# Nanobody recognition of the heme-degrading monooxygenase IsdG

The target is IsdG from Bacillota.

Target sequence: MFIETKKFTVKKGYAENIINKFSRPRNEDDTNERKKPQGLIDVTIMQKLRKEEHEEVIVMFRWESQEDHKNFKLSDAHKEGHKNKGEKPDFIINVSVDMYDVKHINM

Starting nanobody, numbered sequentially: QVQLQESGGGLVQPGGSLRLSCAASGTSVGENAMGWYRQAPGKERELVASITAFGMIDYAESVEGRFTISRDNVKNTLYLQMNSLKPEDTAMYYCRDYFYLSWGQGTQVTVSS

This is the structural model for those sequences.
């Protein structure tokens, strides 16, 4: 199991923008079978509870393997032209990306 | 400032096809959760299709297998391909950006019986 985390540090009042950015919009009673990137287990969105000047949101991606993550990065769904610049909005102060190899899960 | 402009609506016969476009500025259709909604007269606005920042796609049960959401990151444009159209698909169709919670002005789709 392979984990990628994206930690967003944002100006006060903007954590909801990050949460919404990575949300999965769907109808509550929708029973349709879903398409996922191959090997994606889930995505967890977490906001830091400690009150500070800036707000912090972590988006955690769980993958079955590092290879599945690499294949996603190479896919058309992830391939982006740089025509859109990819510049972050002014309210995003920092984005930090970390990757983890999961050694054990107890329980 | 986010701007979303839908186009491609029109009058079509049952069984026909239309492709809706949503040209975006001030938001990135490739990096953000995006969706198509529709609202028929006298009804609530309902989610038709969505795509997440990481490529997960969902459809309303009523359009599954007939509608396809896609995006072009170079043009910063969201699409809805609508095939096998039915009179029940008649509605105003809206594009939504979830990063800023923005709506487009809508484009009318009318499927004549």
């Amino acid at each position: 199991m392979f984990i990628e985390t994206k930690k967003f540090t944002v100006k006060k009042g903007y954590a909801e923008n990050i949460i919404n950015k990575f949300s999965r919009p769907r109808n509550e009673d929708d029973t349709n079978e879903r398409k996922k990137p191959q090997g994606l287990i889930d995505v967890t969105i977490m906001q830091k509870l400690r009150k500070e000047e800036h707000e912090e949101v972590i988006v955690m991606f769980r993958w079955e393997s590092q290879e599945d993550h690499k294949n996603f990065k190479l896919s058309d769904a992830h391939k982006e032209g740089h025509k859109n610049k990819g510049e972050k909005p002014d309210f995003i102060i920092n984005v930090s990306v970390d990757m983890y190899d999961v050694k054990h899960i107890n329980m | 400032q986010v701007q979303l402009q839908e186009s491609g609506g029109g009058l079509v016969q049952p069984g026909g096809s239309l492709r809706l476009s949503c040209a975006a500025s001030g938001t990135s259709v490739g990096e953000n959760a995006m969706g198509w909604y529709r609202q028929a007269p006298g009804k609530e606005r309902e989610l038709v299709a969505s795509i997440t920042a990481f490529g997960m796609i969902d459809y309303a049960e009523s359009v599954e297998g007939r509608f396809t959401i896609s995006r072009d990151n170079v043009k910063n444009t969201l699409y809805l391909q609508m095939n096998s159209l039915k009179p029940e698909d008649t509605a105003m169709y809206y594009c939504r950006d979830y990063f800023y919670l923005s709506w487009g002005q809508g484009t009318q789709v009318t499927v004549s019986s």

All structures and binding changes here are computed predictions, not laboratory measurements.

## A to Y at position 33

Changing A to Y at position 33, in the nanobody's CDR1, is predicted to diminish binding sharply. Alanine rests on target P25 and shares a backbone hydrogen bond with target K21. Tyrosine may not fit, although this candidate cannot be placed reliably. The starting design remains the template for further substitutions.

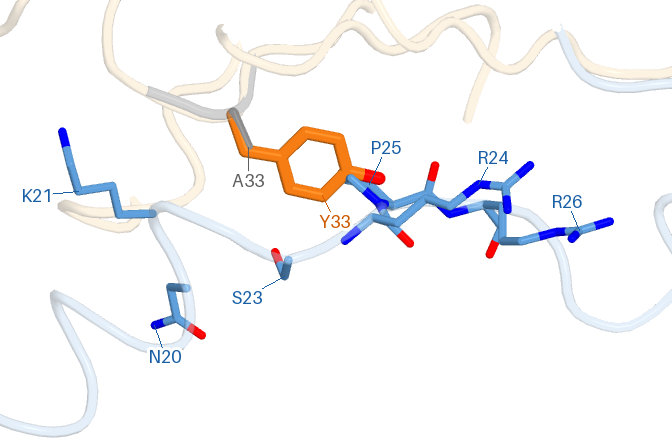
A (gray) to Y (orange) at position 33, overlaid on the earlier pose, with target K21 and P25 (blue). These views use one predicted model apiece and draw its polar contacts as dashes; the text goes by what most predictions agree on, which may be fewer bonds.

## F to L at position 99

In CDR3, F to L at position 99 is predicted to boost binding. Leucine keeps the backbone hydrogen bond to target N17 and the packing against N17, K21 and F91, while giving up I18 and P89. A smaller hydrophobic group may settle more easily here. This candidate becomes the template.

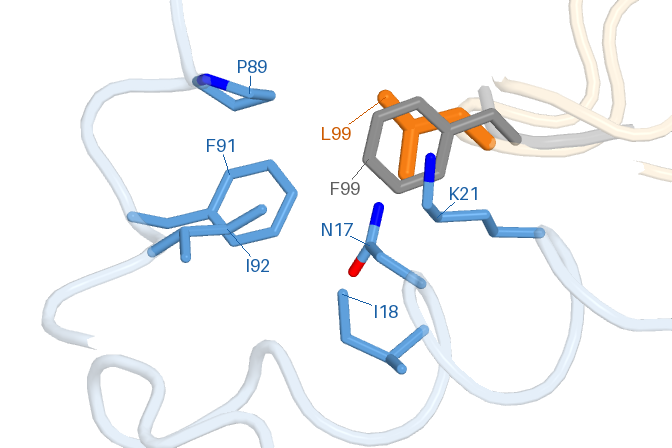
F to L at position 99, with target N17, K21 and F91.

## T to W at position 52, F to L at position 54

Two CDR2 substitutions, T to W at position 52 and F to L at position 54, diminish predicted binding. Tryptophan spreads from target R24 to S23 and P25, while leucine loses target F22 and V43 and reaches W63 and F72. Hydrogen bonds from binder E31, A33 and S50 disappear, suggesting a displaced interface, for which either substitution could be responsible.

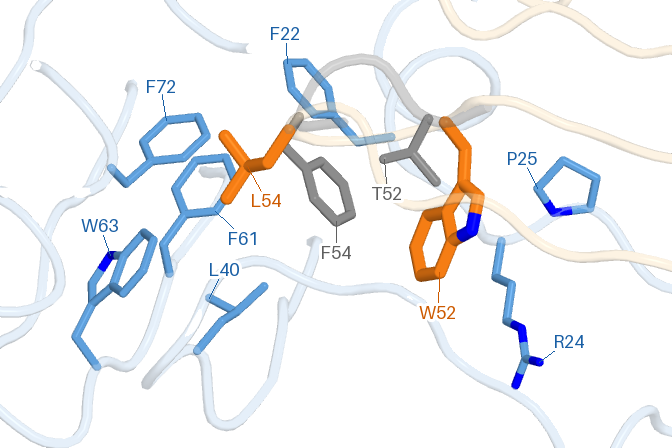
T to W at position 52 and F to L at position 54, with target R24, L40 and F61.

## N to R at position 32, Y to H at position 59

Predicted binding holds steady with N to R at position 32 and Y to H at position 59. Arginine replaces a hydrogen bond to target K21 with packing that brings like charges together. Histidine's backbone bonds to target N32, whereas the template's tyrosine only grazes target D30 and T31. Gains and losses may cancel.

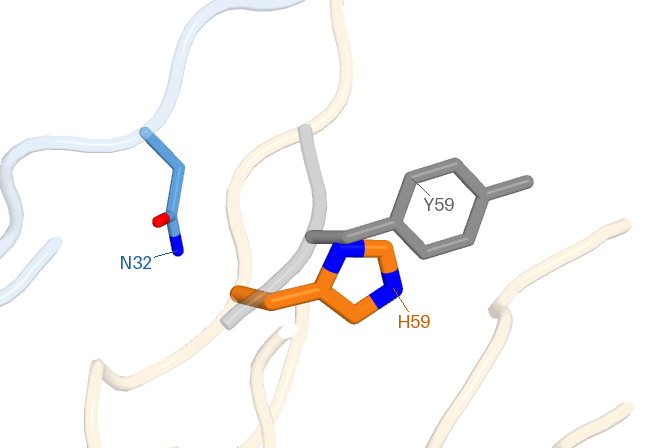
Y to H at position 59, with target N32.

## N to T at position 32

Alone, N to T at position 32 has little predicted effect on binding. Threonine loses asparagine's hydrogen bond to target K21, so that bond appears dispensable.

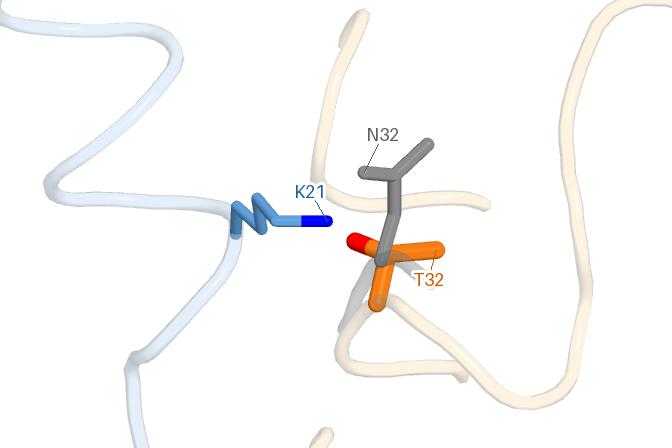
N to T at position 32, with target K21.

## G to R at position 30, I to N at position 57

Combining G to R at position 30 with I to N at position 57 leaves modelled binding about level. Arginine brushes target H82, where glycine has no lasting partner, and asparagine loosens isoleucine's contact with target K35. Both positions seem peripheral.

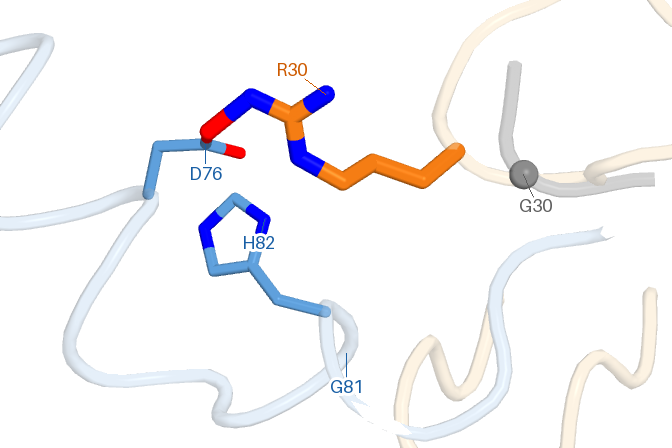
G to R at position 30, with target H82.

## Y to N at position 100

A candidate with Y to N at position 100 is expected to bind much like the template. Tyrosine's packing against target F91 vanishes. Either it contributes little, or accompanying shifts in CDR2 compensate.

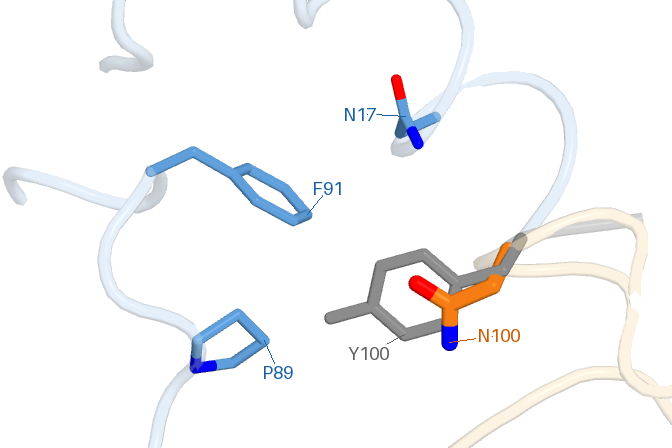
Y to N at position 100, with target P89 and F91.

## T to D at position 52, Y to S at position 59

Together, T to D at position 52 and Y to S at position 59 are predicted to diminish binding greatly. Aspartate lies against target R24, as threonine does, and serine gains backbone hydrogen bonds to target N27 and D30. These contacts do not explain the decline.

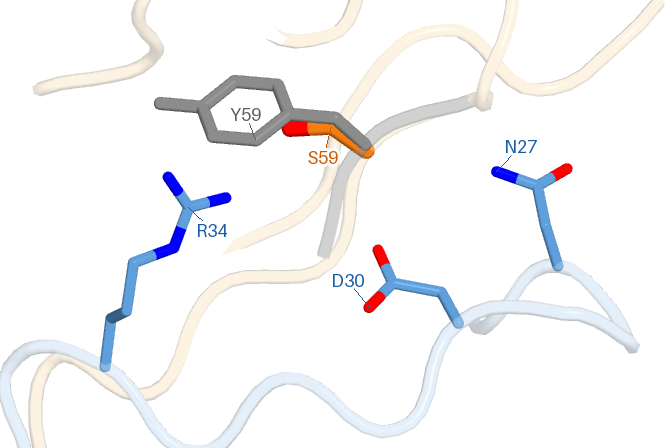
Y to S at position 59, with the old binder overlaid on the new pose beside target N27 and D30.

## A to Y at position 53

Substituting A to Y at position 53 diminishes computed binding. Alanine touches only target F22, while tyrosine also reaches K6, F61 and F72. The added contact is evidently no advantage, perhaps because the ring crowds the patch that binder F54 occupies.

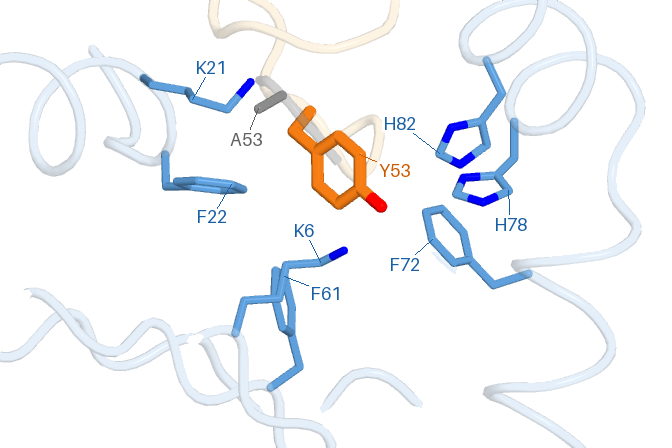
A to Y at position 53, with target K6, F22, F61 and F72.

## S to Q at position 28, Y to P at position 59

Pairing S to Q at position 28 with Y to P at position 59 is predicted to boost binding. Glutamine loses serine's faint contact with target N84. Proline's backbone accepts a hydrogen bond from target N32, binder D58 gains a salt bridge to target R34, and binder M56 meets target P37 and L40.

The earlier histidine candidate makes the same backbone bond without a net benefit, so proline's rigidity may matter more, although neither substitution is tested alone. Both join L99 in the template.

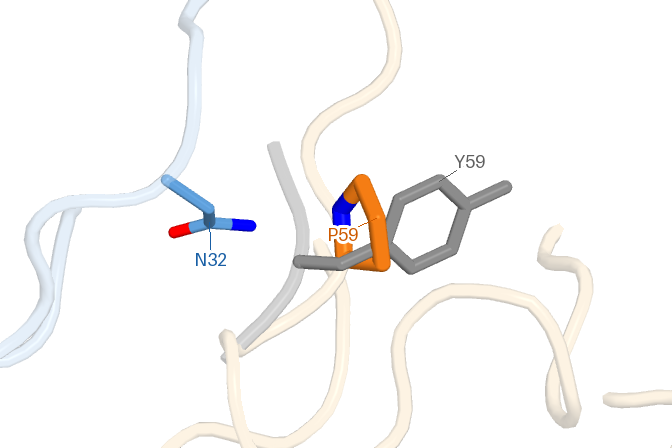
Y to P at position 59, with target N32.

## S to W at position 50, F to H at position 54

Predicted binding is severely diminished by S to W at position 50 with F to H at position 54. In the template, serine sits against target P25, and phenylalanine among target F22, V43, F61 and F72. The candidate has no dependable pose. Crowding at the proline and a polar ring in a hydrophobic patch are both plausible causes.

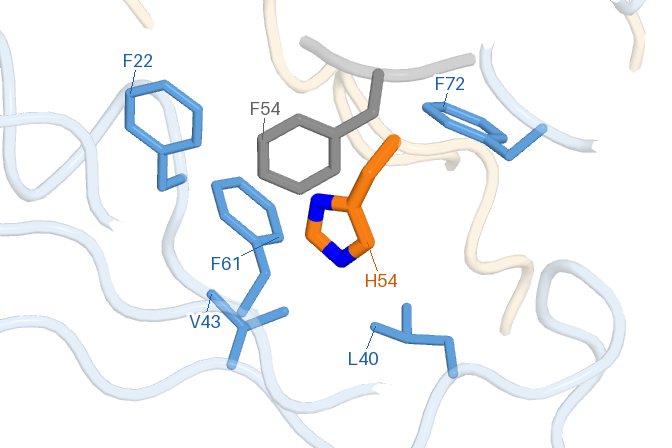
F to H at position 54, with target F22, V43, F61 and F72.

## E to W at position 31

With E to W at position 31, computed binding scarcely moves. The backbone bond to target K21 and packing against K85 persist. Tryptophan adds contact with target P89, while binder N32 loses its bond to target K21.

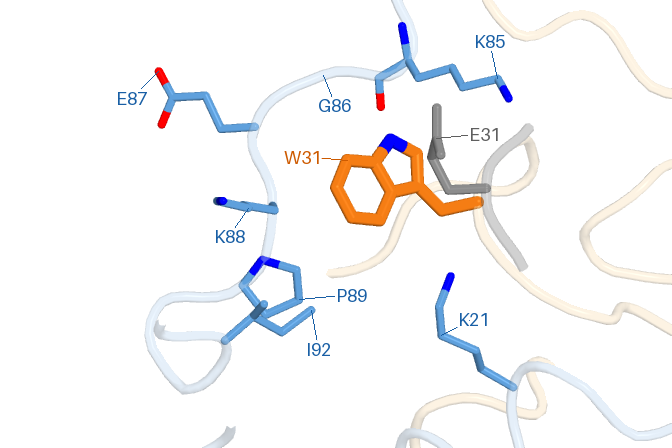
E to W at position 31, with target K21, K85 and P89.

## E to S at position 31, Y to F at position 98

E to S at position 31 plus Y to F at position 98 is predicted to be roughly neutral. Serine loses target K85 but keeps the backbone bond to K21, which may explain why such different side chains serve here. Phenylalanine preserves tyrosine's packing against target P25, suggesting that the hydroxyl is unnecessary.

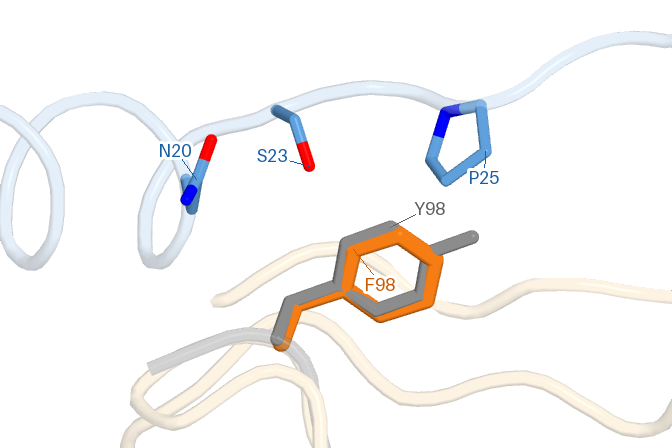
Y to F at position 98, with target P25.

## A to R at position 53, Y to W at position 98

Introducing A to R at position 53 and Y to W at position 98 is expected to diminish binding steeply. Arginine retains alanine's contact with target F22 but brings positive charge near K6 and K21, and binder F54 loses target F22 and V43. Tryptophan keeps target P25 and adds N20. Repulsion and crowding by arginine seem likely, though tryptophan may contribute.

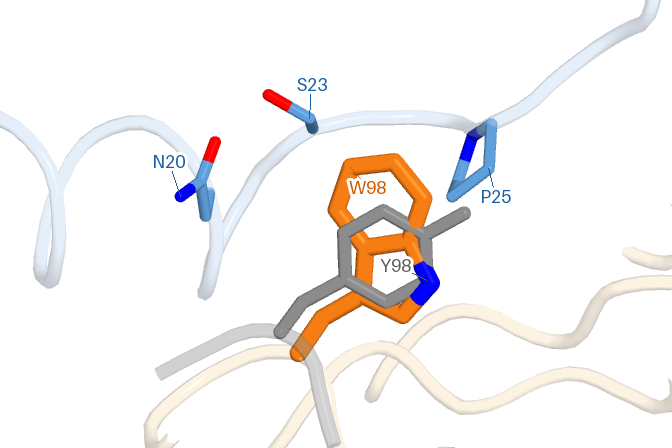
Y to W at position 98, with target N20 and P25.

## D to W at position 58

The substitution D to W at position 58 greatly diminishes predicted binding. Aspartate forms salt bridges with target R24 and R34. Tryptophan touches both arginines but cannot balance their charge, which probably accounts for the loss. Binder M56 also loses target R24 and L40.

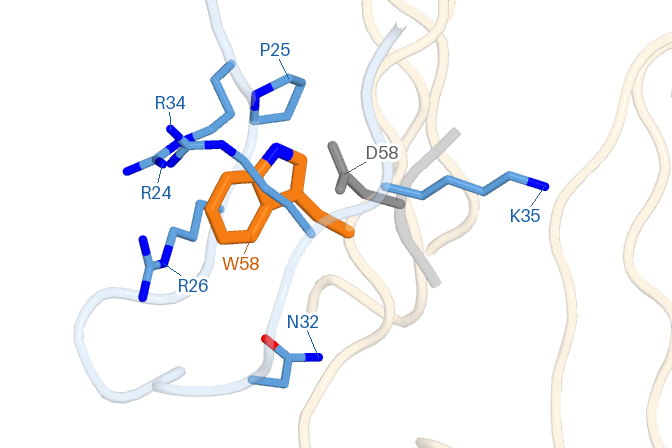
D to W at position 58, with target R24 and R34.

## I to E at position 57

Little change in binding is predicted for I to E at position 57. Isoleucine only skims target R24, and glutamate finds no stable partner, so the added charge apparently goes unused.

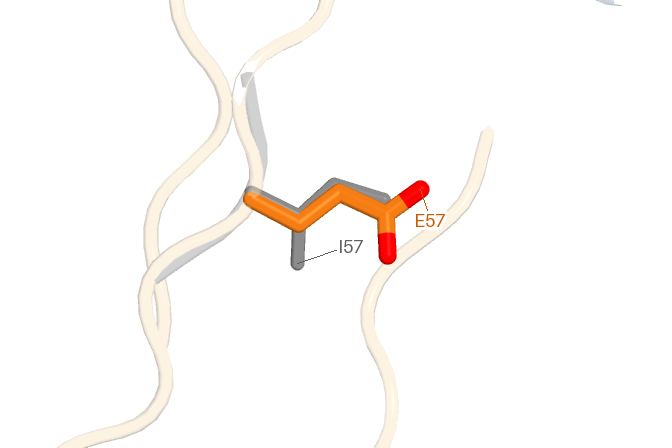
I to E at position 57, with no target residue near enough to draw.

## What IsdG asks of a binder

The best design carries S to Q at position 28, Y to P at position 59 and F to L at position 99. It is predicted to bind far better than the starting nanobody, through a confidently modelled interface.

Final sequence: QVQLQESGGGLVQPGGSLRLSCAASGTQVGENAMGWYRQAPGKERELVASITAFGMIDPAESVEGRFTISRDNVKNTLYLQMNSLKPEDTAMYYCRDYLYLSWGQGTQVTVSS

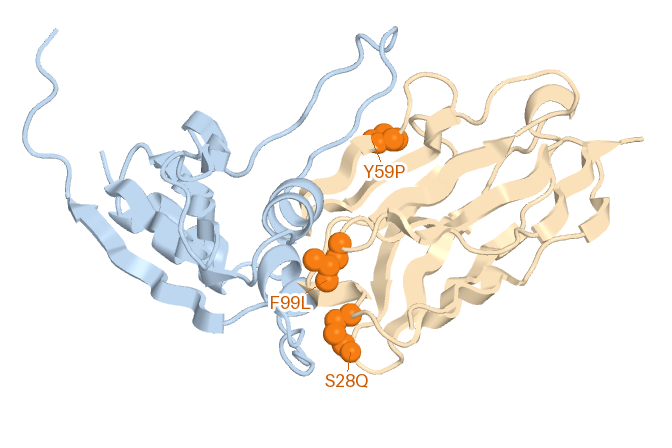
The final complex, with the target pale blue, the binder pale orange and the substituted side chains as orange spheres.

The predictions favor an interface anchored by CDR2, with an acidic residue at binder position 58 facing target R24 and R34, and a small one at 53 against target F22. Phenylalanine at 54, in the target's hydrophobic patch, and the compact S50 and T52 also seem worth keeping, though that evidence comes from paired substitutions.

Elsewhere on the binder, they favor alanine over tyrosine at 33, leucine over phenylalanine at 99, and P59 together with Q28. Positions 30, 31, 32, 57 and 100 tolerate the changes tried. The main things to avoid are bulk at 33 or 53, positive charge at 53 near the target's lysines, and loss of the carboxylate at 58.